Researcher: The target is the protein with UniProt accession Q0ATU2: MLDKKARIRTSREYRNVFEKGKRLSGRFLIIYYVENALDNNRFGFITNKKIGMAVIRNRIKRQLRAIVREYQGQVKNKHDIVLVARAGIGKSSFEGMEKDYIAIMKKAGLFARNANKID

The starting antibody Fv, numbered sequentially along its heavy (H:) and light (L:) chains, is: VH: EVQLVESGGGLVQPGGSLRLSCAASGFTVSDNYMNWVRQAPGKGLEWVSIIYRRGSTDYASWAKGRFTISRDNSKNTLYLQMNSLRAEDTAVYYCAREGGSWEYYFDLWGQGTLVTVSS VL: AYDMTQSPSTLSASVGDRVTITCQASQSIDSWLAWYQQKPGKAPKLLIHKASSLESGVPSRFKGSGSGTEFTLTISSLQPDDFATYYCQQYDSYSGEAYTFGGGTKVEIK

Predicted starting complex, target first:
């Protein structure tokens, strides 16, 4: 479970990331990210109706939170990061989602130098 | 030095079963995303299955339920168990390694092993 | 499954010719496309990833270009070693067929 202060909580915080942040697409995920004025990172998660029923969307959010929690110590600080699930994510295994998260975070330059080699 | 060597192909009757092996040398299979890809005689390439670093698996829709990808880490060997074989499963089967953790293409291929499904 | 349409299916050419092979995706795949070369009886060999990034050791006469839905592989001056079948592969999307290949283009001696 992510720490409460590591969560993007308000609509205003989400809008700031979408409006001011950079966008990168992966296979199953899109990330939006922007530097914040805090000492820590914050994460947000979005699943829309195109992914499937609420049970499926909730499963995907839990899986994405678990992935982010696993790697959060390797993420460069002072970023707000929103993960948006793409429509095809529901057919991916957990490790498929994890692989995509690692790939897109490395492409964005958001991991510390040795993050991939530690895994 | 770095190579993949498939074996276990041969002639099998429709409805039969066959297990393919892929011995890896020069790298560790469990540190990589390992795949099976097939090619029917005179035809193109078709992805079959992936096994992820921690053992999760994903399959092409036509393979799910009939084929099972697995590995034995102590032998550094990848397997494809094929059941309920049909004539259309006749192909050369390749094992392949993905390049890098964020790159979704195949940088190392074995020589392939031929599977013929015929009466 | 995502459609990857590759054209032409067969191409006859002479040494020294400029050869162009096209690959089209049914939906945008941004730049997530690879090109492979396969000689008879051999496994595929990776030439290009991310539409235009040439793999180490691949001759500079090979050039990939395109983004979105249309991609090309160009061989600027065909050599004897280049007579082979070429495949494109998308790697942008997942639908249970995580990696989708084009049908191939066989480049033959004229």
């Amino acid at each position: 479970m992510l720490d409460k202060k590591a969560r993007i909580r308000t609509s205003r915080e989400y809008r700031n990331v979408f409006e001011k942040g950079k966008r990168l697409s992966g296979r199953f995920l899109i990330i939006y990210y922007v530097e914040n004025a805090l000492d820590n990172n914050r994460f947000g998660f979005i699943t829309n109706k195109k992914i499937g029923m609420a049970v499926i969307r909730n499963r995907i959010k839990r899986q994405l939170r678990a992935i982010v929690r696993e790697y959060q110590g390797q993420v460069k600080n002072k970023h707000d990061i929103v993960l948006v699930a793409r429509a095809g994510i529901g057919k991916s295994s957990f490790e498929g989602m994890e692989k995509d998260y690692i790939a897109i975070m490395k492409k964005a330059g958001l991991f510390a130098r040795n993050a991939n080699k530690i895994d | 030095e770095v190579q993949l060597v498939e074996s276990g192909g041969g002639l099998v009757q429709p409805g039969g079963s066959l297990r393919l092996s892929c011995a890896a040398s020069g790298f560790t299979v469990s540190d990589n995303y390992m795949n099976w890809v097939r090619q029917a005689p005179g035809k193109g390439l078709e992805w079959v299955s992936i096994i992820y670093r921690r053992g999760s698996t994903d399959y092409a829709s036509w393979a799910k339920g009939r084929f099972t990808i697995s590995r034995d880490n102590s032998k550094n060997t990848l397997y494809l168990q094929m059941n309920s074989l049909r004539a259309e499963d006749t192909a050369v089967y390749y094992c392949a390694r993905e390049g890098g953790s964020w790159e979704y293409y195949f940088d190392l291929w074995g020589q392939g092993t031929l599977v013929t499904v015929s009466s | 499954a995502y459609d990857m349409t590759q054209s032409p299916s067969t191409l006859s050419a002479s040494v020294g010719d400029r050869v162009t092979i096209t690959c089209q995706a049914s939906q945008s795949i941004d730049s997530w496309l690879a090109w492979y070369q396969q000689k008879p009886g051999k496994a595929p060999k990776l030439l290009i990833h991310k539409a235009s990034s040439l793999e180490s050791g691949v001759p500079s006469r090979f050039k990939g270009s395109g983004s979105g839905t249309e991609f090309t592989l160009t061989i600027s001056s065909l050599q004897p070693d280049d007579f082979a079948t070429y495949y494109c592969q998308q790697y942008d999307s997942y639908s249970g067929e995580a990696y989708t290949f084009g049908g191939g283009t066989k480049v033959e001696i004229k």

Modeller: Every structure and binding outcome here is a computational prediction, not a measurement.

Researcher: Give me a call on H:D31N + H:G99Y + H:L108Y: keep, cut, or indifferent?

Modeller: Cut; predicted binding worsens, so the starting design remains the incumbent. H:Asp31 sits in CDR-H1 and the other two in CDR-H3. None makes steady contact with the target before or after mutation, so contacts don't explain the loss.

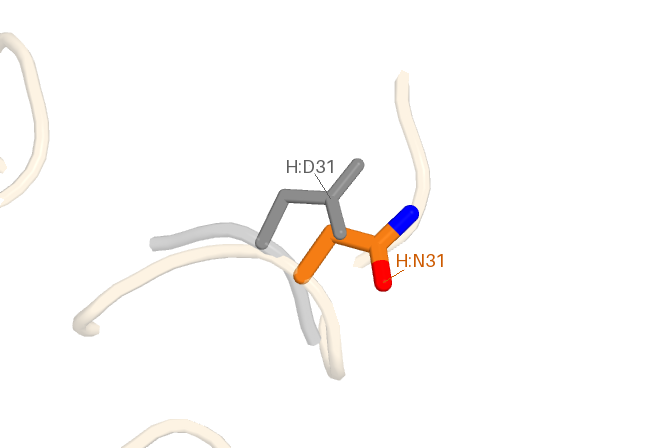
H:D31N has no target residue near enough to draw; close-ups show old side chains in gray, new ones in orange and target residues in blue. Each close-up shows one of several predicted models, with close polar atoms joined by dashes; the text counts only contacts that most of the models share.

Researcher: Would you expect H:G99Y + H:G100D + H:L108Y to help this binder engage the target?

Modeller: No, it is predicted to hinder engagement. These CDR-H3 positions start without stable contacts, and the variant cannot be placed reliably on the target. Replacing two adjacent glycines may restrict the loop's shape, but that is an inference.

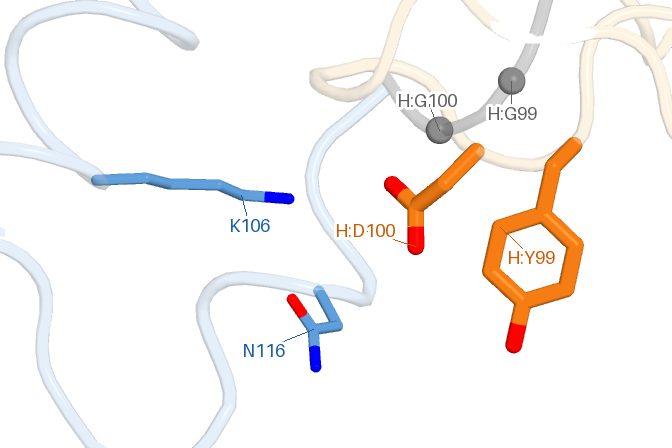
H:G99Y + H:G100D with target Lys106 and Asn116.

Researcher: I'm deciding whether to order H:S101E + L:Y91W. Does it bind better or worse than the incumbent?

Modeller: Far better in the prediction, and it becomes the incumbent. In CDR-L3, L:Tyr91 has no steady contact, whereas the larger tryptophan lies against target Gly26 and Arg27. In CDR-H3, H:Glu101 only grazes target Lys106 and Asn116, as the serine does.

Elsewhere, L:Ser31 gains a hydrogen bond to target Lys107, and L:Trp32 bonds to the target's Ser25 backbone and meets its Ala103. H:Arg53 loses a salt bridge to target Asp119. The broad indole ring plausibly seats the light chain better, although this variant doesn't separate the two mutations.

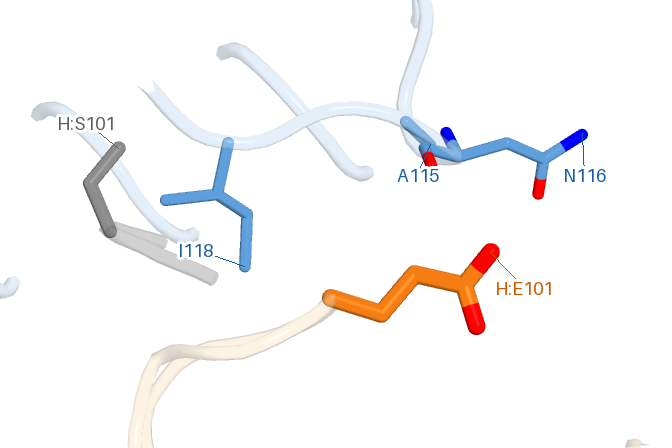
H:S101E, with the old binder laid onto the new pose, beside target Ala115, Asn116 and Ile118.

Researcher: True or false: H:G99Y + H:E101S + L:W91Y would boost affinity.

Modeller: False; predicted affinity falls sharply. The pose shifts, and L:Tyr91 gives up the packing against target Gly26 and Arg27, merely brushing Lys107. H:Tyr104 loses target Arg27 and Asp100, and L:Ser31 loses its hydrogen bond. New contacts, including one from H:Ser101 to the target's Asp119 backbone, apparently don't compensate. Undoing the previous pair is a likely cause, though H:Tyr99, still without a partner, may contribute.

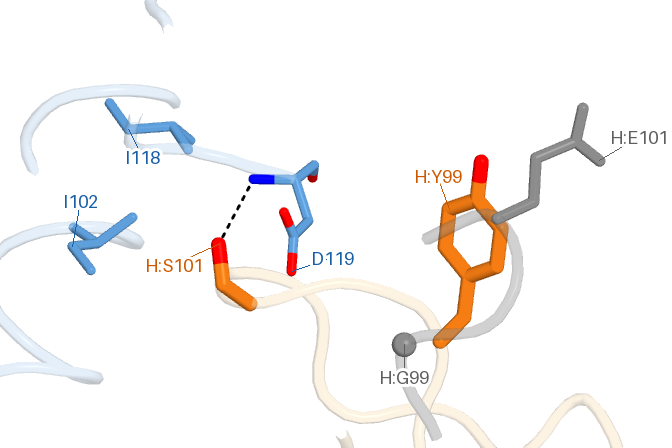
H:G99Y + H:E101S, with the old binder laid onto the new pose, beside target Ile102, Ile118 and Asp119.

Researcher: Should H:S61D be considered a downgrade from the incumbent?

Modeller: Yes, a predicted downgrade. Neither serine nor aspartate engages the target from this framework position. L:Trp32 loses its packing against target Ile104, but the contacts don't show why.

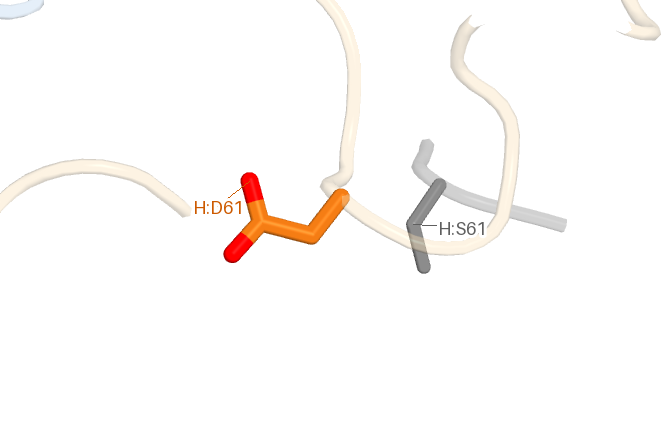
H:S61D, with no target residue close enough to draw.

Researcher: Would you keep L:A98Y or drop it?

Modeller: Drop it; modelled binding suffers. This CDR-L3 residue only skims target Arg27, whether alanine or tyrosine. Other contacts rearrange: the gains include a salt bridge from L:Asp30 to target Arg23, but H:Gly55, H:Trp102 and H:Tyr104 lose contacts with target Glu95, Lys106 and Arg27, respectively. The added bulk seems to disturb the heavy chain's fit.

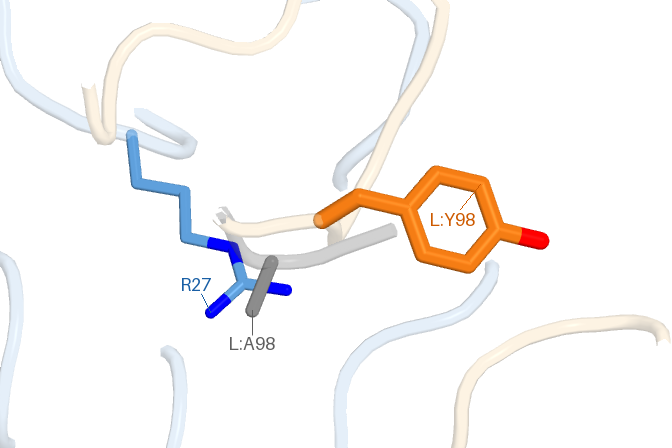
L:A98Y, with the old binder laid onto the new pose, beside target Arg27.

Researcher: Your call on H:Y105F + L:S93D: keep, cut, or indifferent?

Modeller: Cut; computed binding worsens. In CDR-L3, L:Asp93 forms a salt bridge with target Arg86 that serine lacks. The CDR-H3 ring at H:105 has no steady contact with or without its hydroxyl. Despite some gains elsewhere, H:Tyr104 comes off target Lys99 and L:Trp32 off target Ile104. Those losses may outweigh the new charge pair, but neither mutation can be blamed alone.

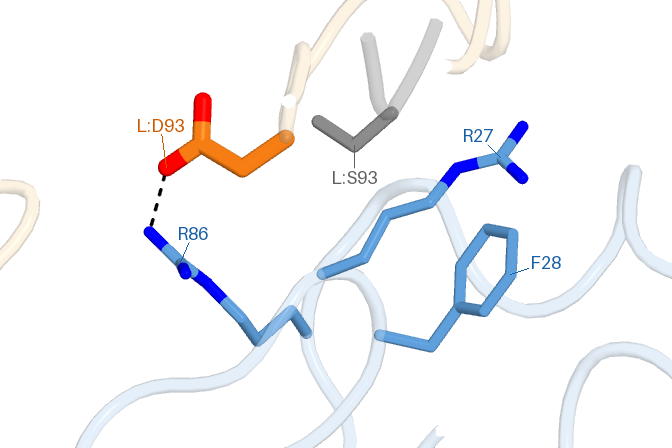
L:S93D with target Arg27, Phe28 and Arg86.

Researcher: Would you expect L:S93E to help engagement?

Modeller: No, predicted engagement is about the same, and the incumbent stays. Unlike serine, glutamate pairs with target Arg86, rests against Gly88 and hydrogen-bonds to the backbone of Ala87 and Gly88. That chemistry suits this target loop, but H:Tyr104 again loses its packing against target Lys99, which may offset the gain.

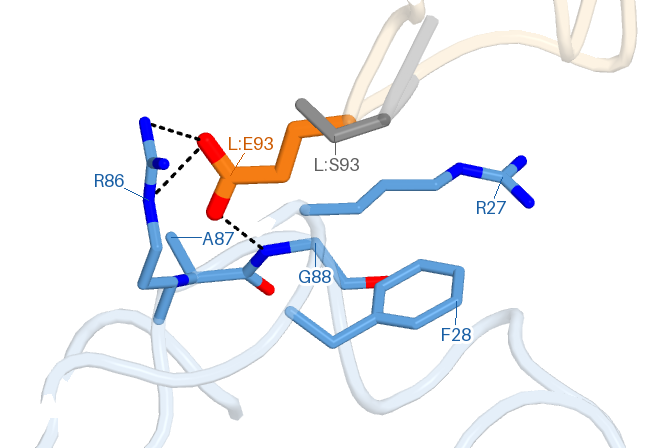
L:S93E with target Arg27, Phe28, Arg86, Ala87 and Gly88.

Researcher: I'm considering ordering H:E103W + L:K50D. Does it bind better or worse?

Modeller: Better; predicted binding improves, and both mutations join the incumbent. In CDR-H3, H:Glu103 lies against target Lys99 and Ala103 and pairs with Lys106. Tryptophan gives up that salt bridge and covers target Lys99 and Ile102, whose nonpolar carbons suit an aromatic ring. In CDR-L2, L:Lys50 has no steady partner, while aspartate forms a salt bridge with target Lys107, so a like charge becomes an opposite one. Either mutation or both could account for the gain.

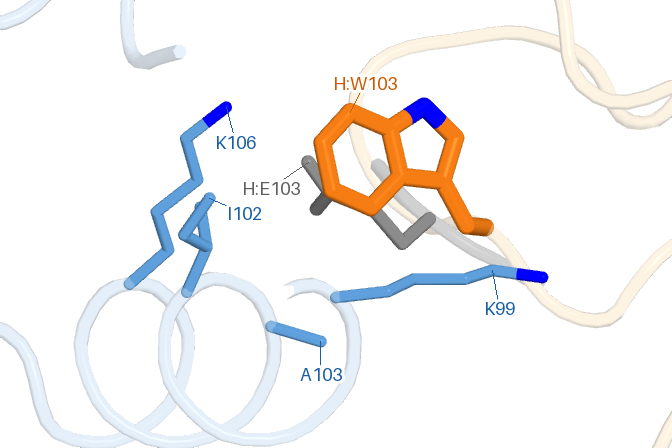
H:E103W with target Lys99, Ile102, Ala103 and Lys106.

Researcher: True or false: H:D58E + H:S61D + H:W102D + H:L108Y + L:S93D would boost affinity.

Modeller: True, predicted affinity rises slightly, and all five carry forward. In CDR-H2, H:Asp58 hydrogen-bonds to target Ser93; the longer glutamate pairs with target Arg27 instead. L:Asp93 replaces a backbone hydrogen bond to target Arg86 with a salt bridge, and L:Trp91 now meets that arginine too.

In CDR-H3, H:Asp102 loses the tryptophan's faint contact with target Lys106 and Lys107, while H:Asp61 and H:Tyr108 make no steady contact. Pairing acids with both arginines may help, tempered by two lost CDR-L3 backbone hydrogen bonds, but no mutation is isolated.

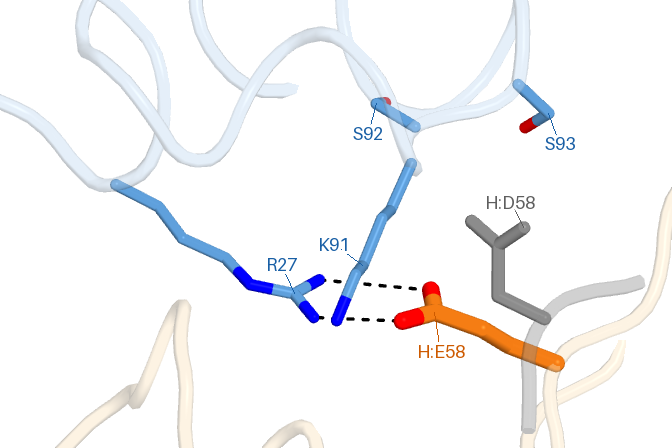
H:D58E with target Arg27, Lys91, Ser92 and Ser93.

Researcher: Is H:D102W + H:W103E + L:S95T a downgrade from the incumbent?

Modeller: No, essentially a lateral move in the predictions, so it isn't adopted. H:Trp102 gains packing against target Lys106. H:Glu103 recovers its salt bridge to that lysine and trades target Ile102 for Ala103. L:Thr95 in CDR-L3 is as unengaged as the serine, and L:Trp91 loses target Arg86. The two arrangements of an acid beside a tryptophan appear comparable.

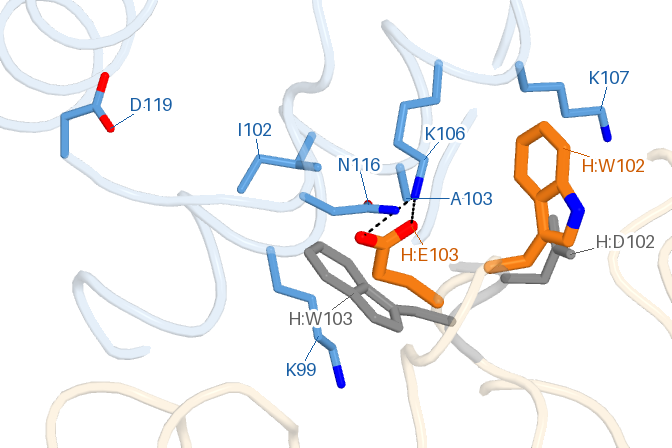
H:D102W + H:W103E with target residues including Lys99, Ile102, Ala103 and Lys106.

Researcher: Would you keep H:E101P + H:D102T or drop it?

Modeller: Either way; computed binding hardly shifts, and the incumbent stands. Proline exchanges a backbone hydrogen bond to target Lys106 for packing against Lys106 and Asn116. Threonine adds only glancing contacts with target Ala103, Lys106 and Lys107. Elsewhere, H:Asp31 pairs with target Lys117 while L:Trp91 loses target Arg86, so the trades may cancel.

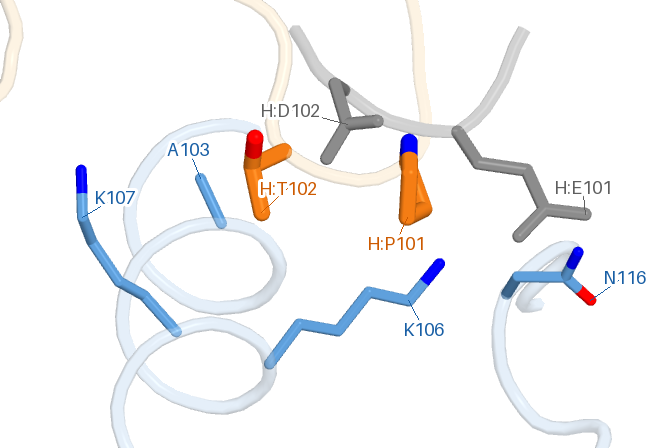
H:E101P + H:D102T with target Ala103, Lys106, Lys107 and Asn116.

Researcher: Give me a call on L:D93E: keep, cut, or indifferent?

Modeller: Keep; predicted binding improves slightly, making this the incumbent. Glutamate retains the salt bridge to target Arg86, adds packing against Arg86 and Gly88, and hydrogen-bonds to the backbone of Ala87 and Gly88. L:Tyr94 also settles against target Gly88, though L:Trp32 loses target Ile104. The extra methylene probably supplies the reach. Since glutamate only ties with serine in the earlier variant, its advantage looks small and may depend on the surrounding residues.

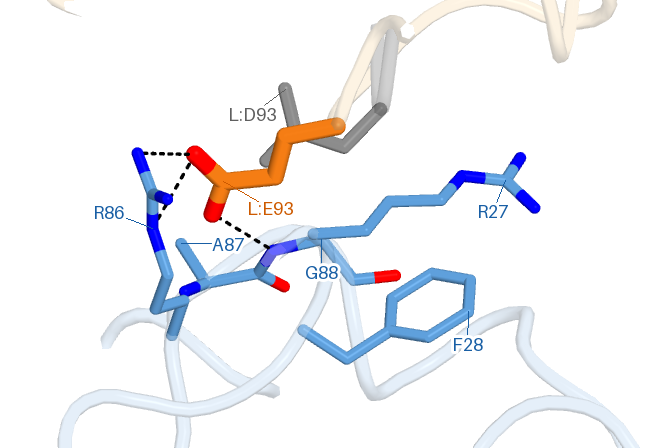
L:D93E with target Arg27, Phe28, Arg86, Ala87 and Gly88.

Researcher: Would you expect H:D31S + H:G100S + H:E101S to help engagement?

Modeller: No, modelled engagement seems unaffected, and the incumbent stays. H:31 has no steady contact either way, and H:Ser100 loses only a marginal one with target Asn116. H:Ser101 brushes target Lys106, giving up backbone hydrogen bonds to Lys106 and Asn116. H:Glu101 thus looks dispensable here, which hints that L:Trp91 matters more in their earlier joint gain.

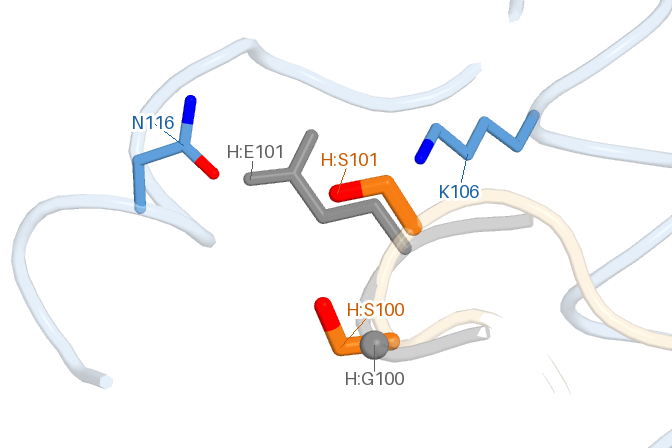
H:G100S + H:E101S with target Lys106 and Asn116.

Researcher: I'm deciding whether to order H:D102W + H:W103N + L:E93D. Better or worse than the incumbent?

Modeller: Worse; predicted binding drops. H:Trp102 lies more firmly against target Lys106, and H:Asn103 bonds to the target's Lys99 backbone and meets its Ala103, but loses its Ile102. L:Asp93 keeps only the salt bridge, while L:Tyr2 and L:Trp91 both lose target Arg86. Thinner contact at both patches probably outweighs the gains.

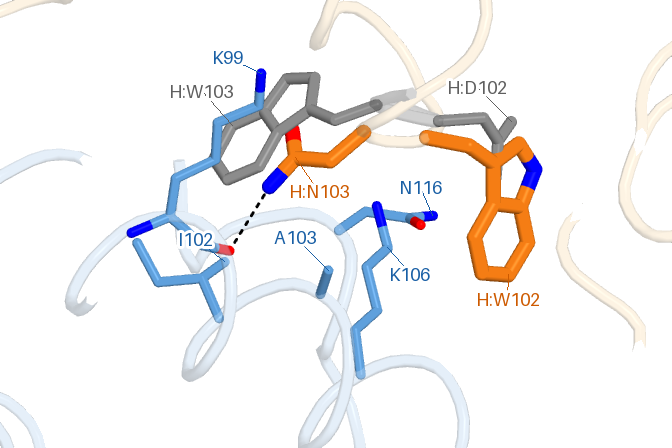
H:D102W + H:W103N with target Lys99, Ile102, Ala103, Lys106 and Asn116.

Researcher: Which design comes out best overall?

Modeller: The incumbent, carrying H:D58E + H:S61D + H:S101E + H:W102D + H:E103W + H:L108Y + L:K50D + L:Y91W + L:S93E. It has a confidently modelled interface and is predicted to bind far better than the start. Its sequence is: VH: EVQLVESGGGLVQPGGSLRLSCAASGFTVSDNYMNWVRQAPGKGLEWVSIIYRRGSTEYADWAKGRFTISRDNSKNTLYLQMNSLRAEDTAVYYCAREGGEDWYYFDYWGQGTLVTVSS VL: AYDMTQSPSTLSASVGDRVTITCQASQSIDSWLAWYQQKPGKAPKLLIHDASSLESGVPSRFKGSGSGTEFTLTISSLQPDDFATYYCQQWDEYSGEAYTFGGGTKVEIK

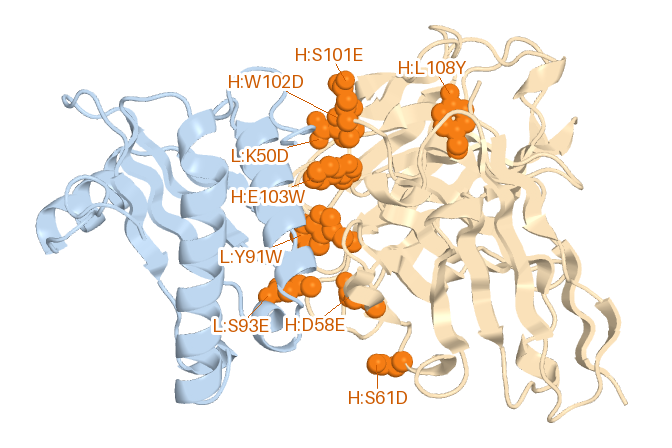
The final complex, with the target pale blue, the binder pale orange and side chains that differ from the start as orange spheres.

Researcher: What does this target want from a binder?

Modeller: The predictions favor acids facing its basic residues, with aromatic rings packed alongside. H:Glu58 pairs with target Arg27, H:Glu98 with target Lys99, L:Asp50 with target Lys107, and L:Glu93 with target Arg86, where glutamate slightly outdoes aspartate. L:Trp91 covers the target's loop at Gly26 and Arg27, while H:Tyr33, H:Tyr52, H:Trp103, H:Tyr104 and L:Trp32 line its helical surface from Glu95 to Lys107. The target's acidic patch takes different partners: H:Arg54 pairs with its Glu70 and Glu98, and H:Gly55 and H:Ser56 hydrogen-bond to its Glu95.

The predictions disfavor tyrosine at L:98, and H:S61D on its own, even though the best design carries it. Every variant with H:G99Y also fares worse, though it never appears alone, so glycine is the safer choice there. H:101 and H:102 seem more tolerant. Avoid judging a mutation by its own new contacts, since a well-placed salt bridge can come with lost packing elsewhere.